# Fitting a minibinder to a BolA/IbaG protein

The target was a BolA/IbaG family protein from Pseudomonadota, associated with iron-sulfur metabolism.

Target sequence: MIADEMQERLRELQPSRLEIIDESEGHRGHGGWREGGETHFRIVIASPQFAGLGRVAQHRLVHRTLGDIVPRIHALALELAES

Starting minibinder, 63 residues long: QLSREEIILKIRPFFGPYEEELKEAIRRSPEALEELVEILKFQGEFKGVSKEEIREALKEIAR

The two are predicted to dock like this:
Amino acid sequence: MIADEMQERLRELQPSRLEIIDESEGHRGHGGWREGGETHFRIVIASPQFAGLGRVAQHRLVHRTLGDIVPRIHALALELAES
Amino acid sequence: QLSREEIILKIRPFFGPYEEELKEAIRRSPEALEELVEILKFQGEFKGVSKEEIREALKEIAR
Repeated sequence: MIADEMQERLRELQPSRLEIIDESEGHRGHGGWREGGETHFRIVIASPQFAGLGRVAQHRLVHRTLGDIVPRIHALALELAES
Repeated sequence: QLSREEIILKIRPFFGPYEEELKEAIRRSPEALEELVEILKFQGEFKGVSKEEIREALKEIAR
């Protein structure tokens, strides 16, 4: 499952908080949606590796860590939690 | 073909609870704008959207 792959990759950021939410059902019938889910994700993550980074750099770190998973889904929203 | 408004609607969820901080970063830094353009272009829902269209939508959001 894509969520399992994301979790595996994001463990490299040693997150103190990590939630991966599949929000695909809320986008039923919209562009990119497909039966079976796994098209729209929201990630809540807090990581010590965010220290010293501005918000854009924190987004980039998460996107780089996910790598080639990102183009495999339709949409990804990030919540960069403090802890 | 997506309109400017439709592109904006796709971007806003990406910002989540940090919309004001990201808007401020865009206003203060051309480099931050370009990084966000690159990040968004990488997502599947923006495959048919040019970097220029994304850039203009981000500028409008941060206006």

The target's site spanned a helical face (Arg55, Val56, His59, Arg60, His63), the nearby Val70 and Pro71, a loop carrying Ile73 and His74, and a strand from Ala75 to Leu80. All structures and outcomes here were computed, not measured. Each candidate was made from the running best, initially the starting design, which could not be placed reliably on the target.

## 1. Isoleucine 39 to methionine

The binder's Ile39, in its third helix, had no contacts that could be trusted. The predicted verdict on methionine was stabilizing for binding, and this candidate became the running best. Met39 lay against the target's His59, Arg60 and His63, where its long, flexible side chain may have fitted better than branched isoleucine.

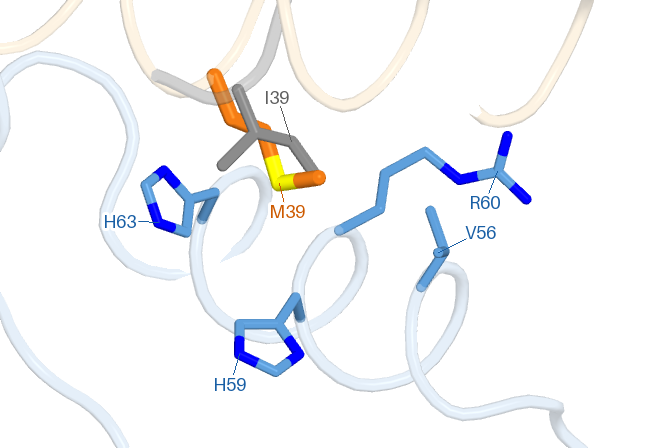
Isoleucine 39 (gray) to methionine (orange), with the target's Val56, His59, Arg60 and His63 in blue. Throughout, dashed lines are the polar contacts of just the one model drawn; the description keeps to bonds found in a majority of the models.

## 2. Proline 17 to valine

Pro17, in a binder loop, grazed the target's Leu78. With valine installed, the binder was predicted to be inferior, so proline stayed. Val17 found no lasting contact, and the loop may have missed proline's rigidity.

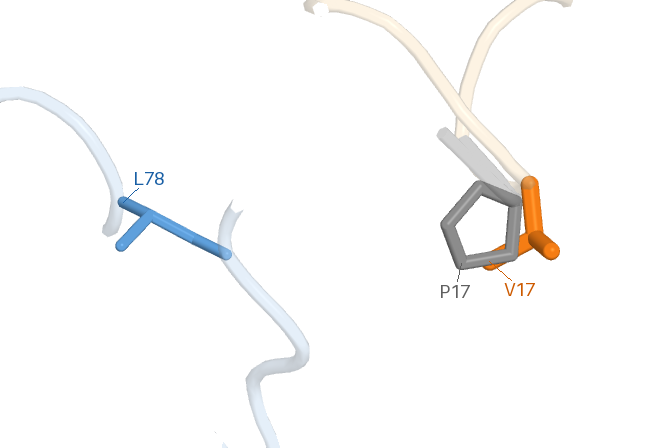
Proline 17 to valine, with the target's Leu78.

## 3. Leucine 22 to isoleucine

Leu22, in the binder's second helix, rested on the target's Arg55, Val56 and His59. Modelled in complex, the isoleucine variant seemed a weaker binder and was dropped. Ile22 kept only Arg55, although the binder's Phe14 and Ala32 gained contact with the target's His63 and Val56, respectively. Branching nearer the backbone probably fitted less well.

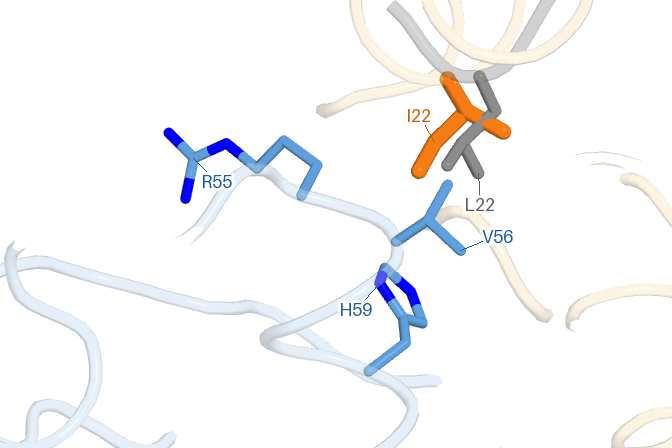
Leucine 22 to isoleucine, with the target's Arg55, Val56 and His59.

## 4. Alanine 32 to serine

Ala32, in the binder's third helix, just brushed the target's Val56. When the binder took on serine, its predicted engagement was impaired, and alanine stayed. No dependable placement emerged, perhaps because a hydroxyl is poorly satisfied beside nonpolar valine.

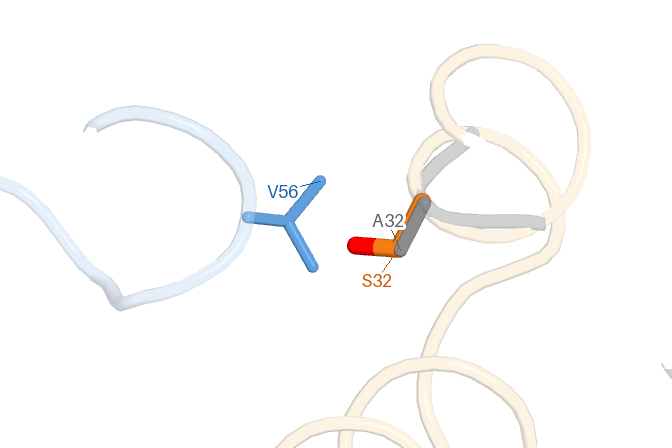
Alanine 32 to serine, with the target's Val56.

## 5. Phenylalanine 14 to tyrosine

Phe14, in the binder's first helix, leaned on the target's His59. Tyrosine here disfavored predicted binding and was set aside. The binder's position became uncertain; the added hydroxyl may have lacked room or a hydrogen-bond partner.

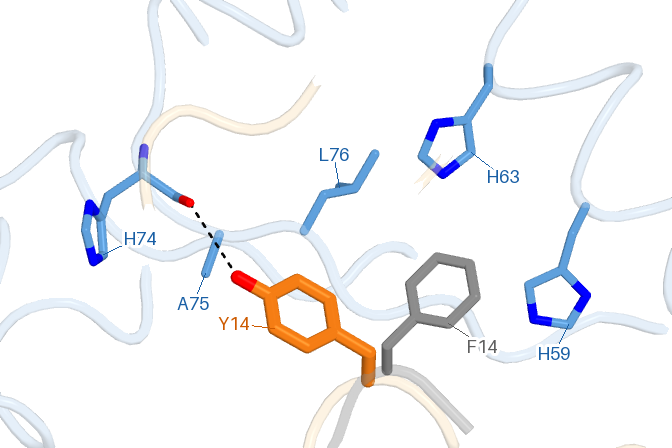
Phenylalanine 14 to tyrosine, with the target's His59, His63, His74, Ala75 and Leu76.

## 6. Methionine 39 to glutamate

The binder's Met39 lay across the target's His59, Arg60 and His63. The computed verdict on glutamate was strongly destabilizing for binding, so methionine remained. The complex had no reliable arrangement. Although Arg60 offered an opposite charge, partly burying a carboxylate probably cost more than it returned.

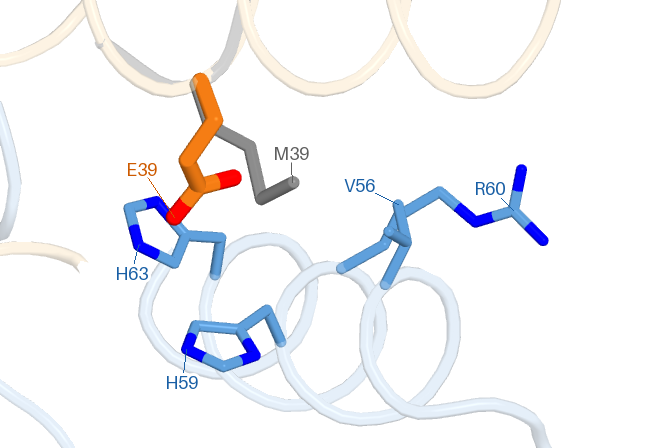
Methionine 39 to glutamate, overlaid on the earlier design's pose, with the target's Val56, His59, Arg60 and His63.

## 7. Glutamine 43 to leucine

Gln43, in the loop after the binder's third helix, skimmed the target's His63, Val70 and Ile73 through Leu76. With leucine in place, the binder was predicted to be far superior and became the running best.

Leu43 nestled against the target's Val70, Ile73 and Ala75, a nonpolar patch that likely suited a hydrocarbon better than an amide. The binder's Gly44 gained a backbone hydrogen bond with the target's His74, while its Phe14 and Ala32 settled onto the target's His63 and Val56, respectively.

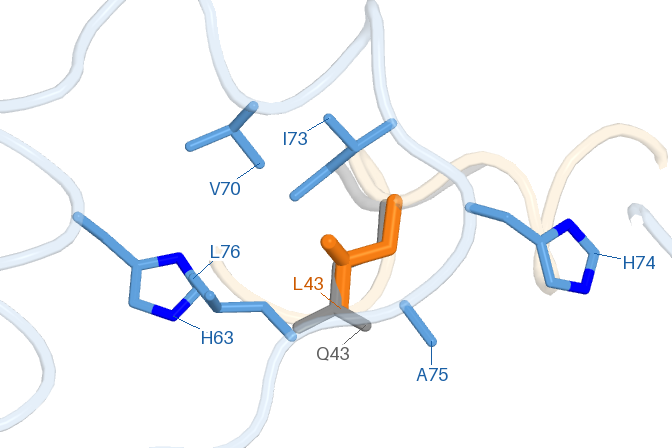
Glutamine 43 to leucine, with the target's His63, Val70 and Ile73 through Leu76.

## 8. Glutamate 45 to alanine

The binder's loop residue Glu45 touched the target's His74 and Ala75, hydrogen-bonding to His74 through its backbone. The modelled alanine variant seemed about the same as a binder and was not adopted. Ala45 lost Ala75 but kept the His74 interactions, suggesting that the backbone did the main work.

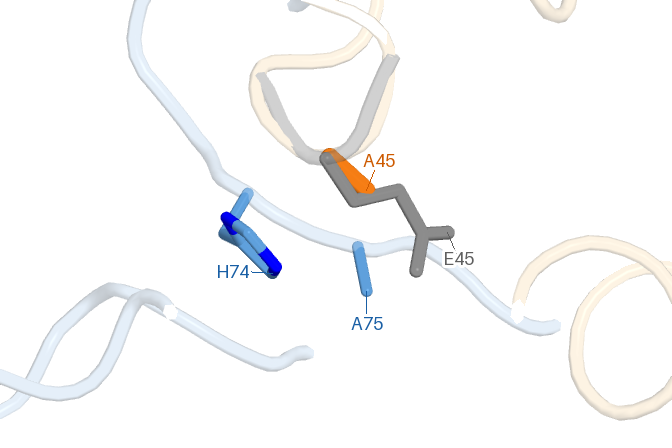
Glutamate 45 to alanine, with the target's His74 and Ala75.

## 9. Tyrosine 18 to aspartate, methionine 39 to isoleucine, glutamate 45 to glycine

Tyr18, in a binder loop, contacted the target's Arg55, His59, Glu79 and Leu80, hydrogen-bonding to Leu80's backbone. The binder's Met39 covered the helical face, and its Glu45 held the target's His74. With these swaps, predicted engagement was greatly impaired, and none was kept.

Asp18 formed a salt bridge with the target's Arg55 and a hydrogen bond to His59, but no longer reached the strand. Ile39 kept methionine's partners, while Gly45 retained only backbone-to-backbone bonding with His74. Other contacts came and went. Losing the tyrosine ring plausibly hurt, but its effect was not isolated.

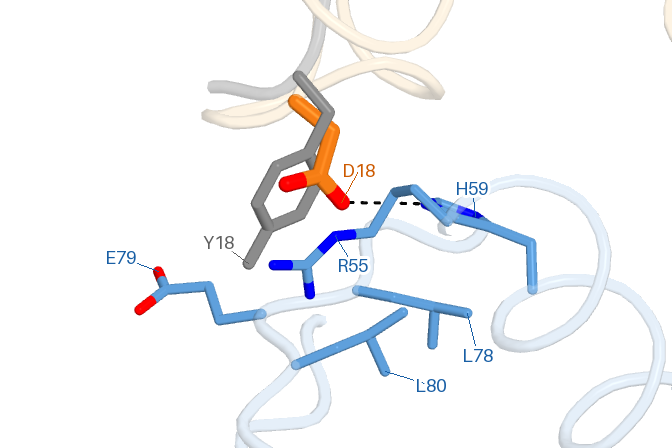
Tyrosine 18 to aspartate, with the target's Arg55, His59, Leu78, Glu79 and Leu80.

## 10. Glutamate 35 to aspartate

Glu35, in the binder's third helix, met the target's Val56 and Arg60. Aspartate had a roughly neutral influence on predicted binding, so glutamate stayed. Asp35 kept those neighbors and added a salt bridge with Arg60, whose benefit may have been offset by the cost of shedding water.

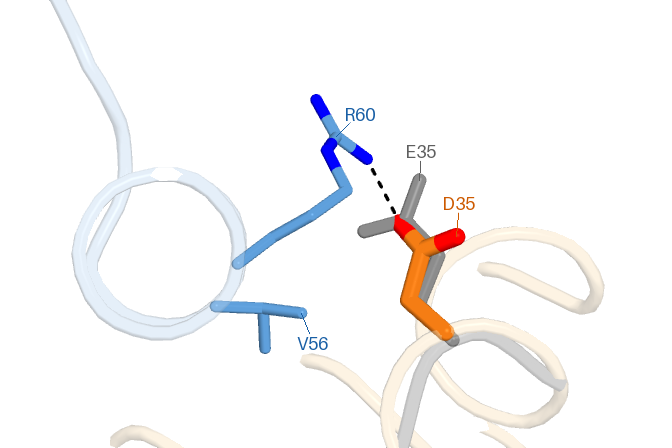
Glutamate 35 to aspartate, with the target's Val56 and Arg60.

## 11. Alanine 32 to tyrosine

The binder's Ala32 now sat against the target's Val56. The predicted verdict on tyrosine was severely destabilizing for binding, and the swap was discarded. The binder had no trustworthy placement, likely because the ring was too bulky for a space that suited a methyl group.

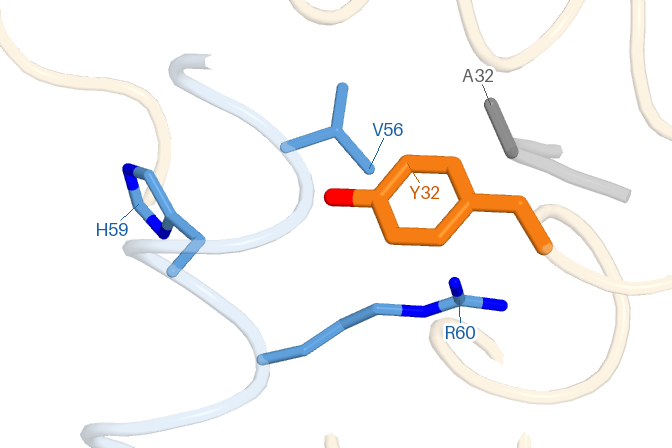
Alanine 32 to tyrosine, with the target's Val56, His59 and Arg60.

## 12. Glutamine 1 to asparagine, leucine 22 to methionine, phenylalanine 42 to asparagine

The binder's Gln1 had no persistent contact, and its Leu22 touched the target's Arg55, Val56 and His59. Phe42, in its third helix, grazed the target's Val70 and Pro71. With all three swaps installed, the binder was predicted to be superior and became the running best.

Asn1 remained unengaged, Met22 rested on the target's Val56 and His59, and Asn42 sat against Val70. The binder's Glu35 lost the target's Val56. The interface swaps seemed the likelier contributors, but neither could be credited alone.

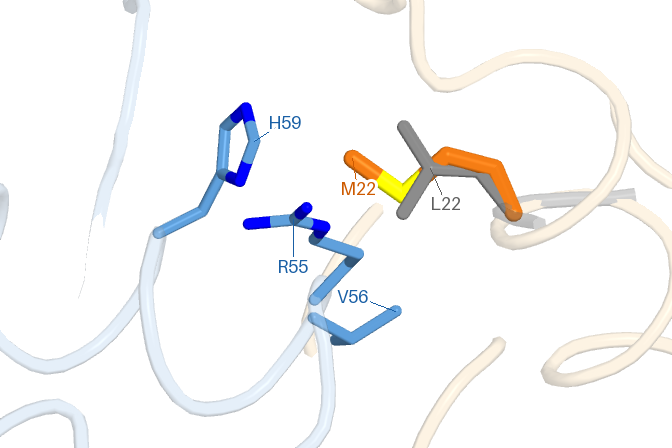
Leucine 22 to methionine, with the target's Arg55, Val56 and His59.

## 13. Phenylalanine 14 to glutamate

The binder's Phe14 lay against the target's His59 and His63. In the modelled complex, the glutamate variant appeared a weaker binder and was dropped. Glu14 only skimmed the target's His59, Ala75 and Leu76, though the binder's Met22 gained contact with the target's Arg55. An aromatic ring probably covered the histidines better.

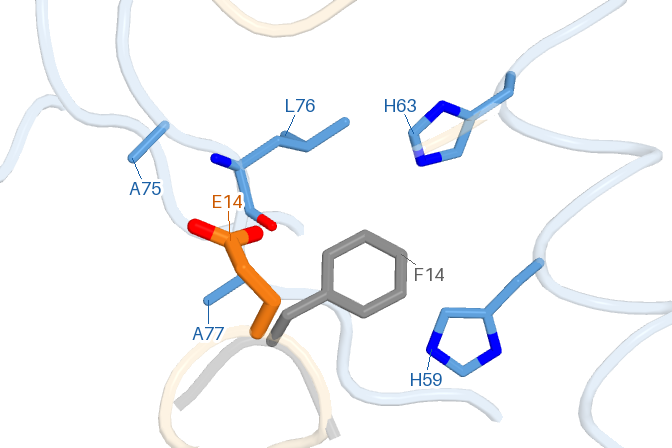
Phenylalanine 14 to glutamate, with the target's His59, His63 and Ala75 through Ala77.

## 14. Glutamate 21 to glutamine, methionine 39 to leucine, asparagine 42 to tyrosine

Glu21, in the binder's second helix, formed a salt bridge with the target's Arg55. The binder's Met39 covered the helical face, and its Asn42 met the target's Val70. Once the binder took on these swaps, its expected engagement was sharply impaired, and the running best stood.

Gln21 traded the salt bridge for a hydrogen bond, Leu39 kept methionine's partners, and Tyr42 merely brushed the target's Val70 and Pro71. The binder's Ala32 and Leu43 lost the target's Val56 and Ala75, respectively, while its Met22 gained Arg55. Lost charge pairing and altered packing may both have contributed.

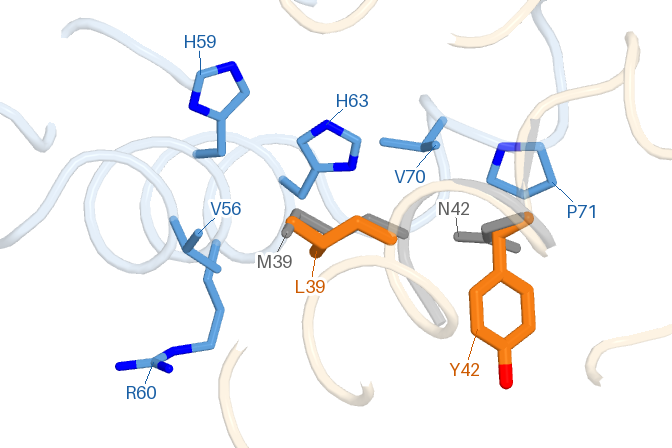
Methionine 39 to leucine and asparagine 42 to tyrosine, with the target's His59, Arg60, His63, Val70 and Pro71.

## 15. Glutamate 21 to proline, leucine 36 to alanine, leucine 43 to isoleucine

The binder's Glu21 paired with the target's Arg55, its third-helix Leu36 touched the target's Val56, and its Leu43 covered the nonpolar patch. Together, these swaps heavily disfavored predicted binding and were rejected. No clear binding mode remained. Proline may have disturbed the helix, alanine left a gap, or isoleucine fitted poorly; these causes could not be separated.

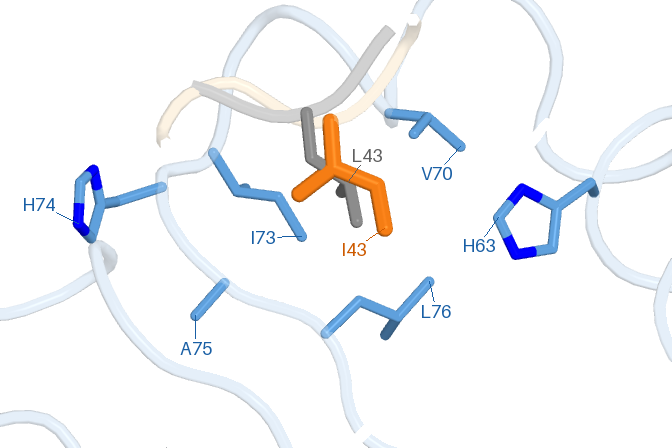
Leucine 43 to isoleucine, with the target's His63, Val70 and Ile73 through Leu76.

## 16. Methionine 39 to arginine

The binder's Met39 still contacted the target's His59, Arg60 and His63. The computed verdict on arginine was strongly destabilizing for binding, and methionine stayed. As with glutamate, the binder could not be placed reliably, suggesting that this spot tolerated neither charge.

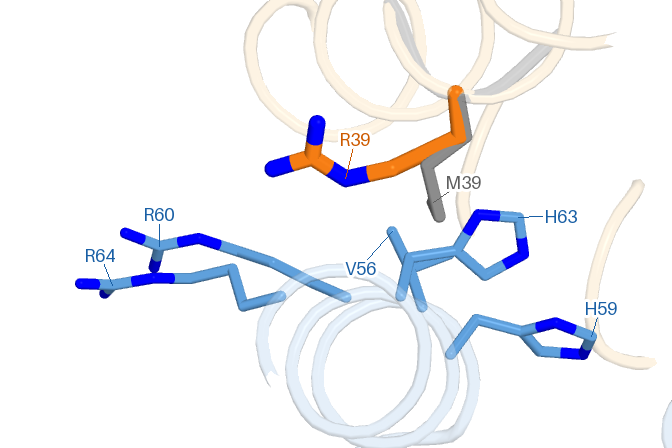
Methionine 39 to arginine, with the target's Val56, His59, Arg60, His63 and Arg64.

## What this target wants from a binder

Candidate 12 was the overall best, with a confidently modelled interface and far better predicted binding than the start. It carried five new residues: Asn1, Met22, Met39, Asn42 and Leu43.

Final sequence: NLSREEIILKIRPFFGPYEEEMKEAIRRSPEALEELVEMLKNLGEFKGVSKEEIREALKEIAR

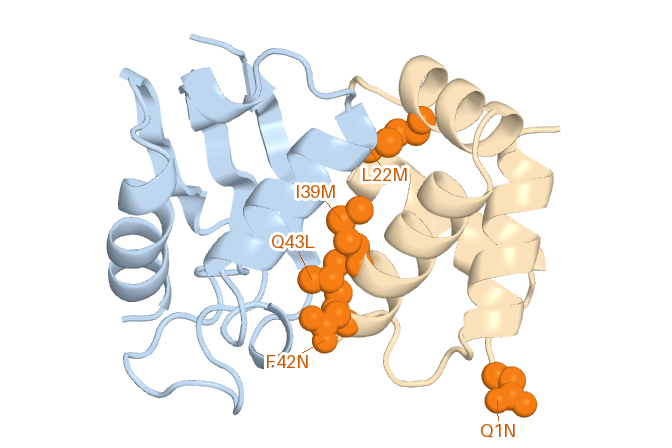
The final complex, with the target pale blue, the binder pale orange and side chains that differ from the start as orange spheres.

The predictions most clearly favored two nonpolar binder anchors: methionine at 39 against the target's His59, Arg60 and His63, and leucine at 43 against its Val70, Ile73 and Ala75. They also favored phenylalanine at 14 over the histidines, proline at 17, and small, nonpolar alanine at 32 beside the target's Val56, which the binder's Met22 and Leu36 also touched.

The favored design kept Tyr18 reaching the target's strand and Glu21 paired with its Arg55, though neither was tested alone. Either acidic residue served at binder position 35, and the backbone at 44 and 45 hydrogen-bonded to the target's loop.

The predictions argued against charge at binder position 39, serine or tyrosine at 32, tyrosine or glutamate at 14, and isoleucine at 22. Despite the site's arginines, they rewarded well-fitted nonpolar side chains more than added salt bridges.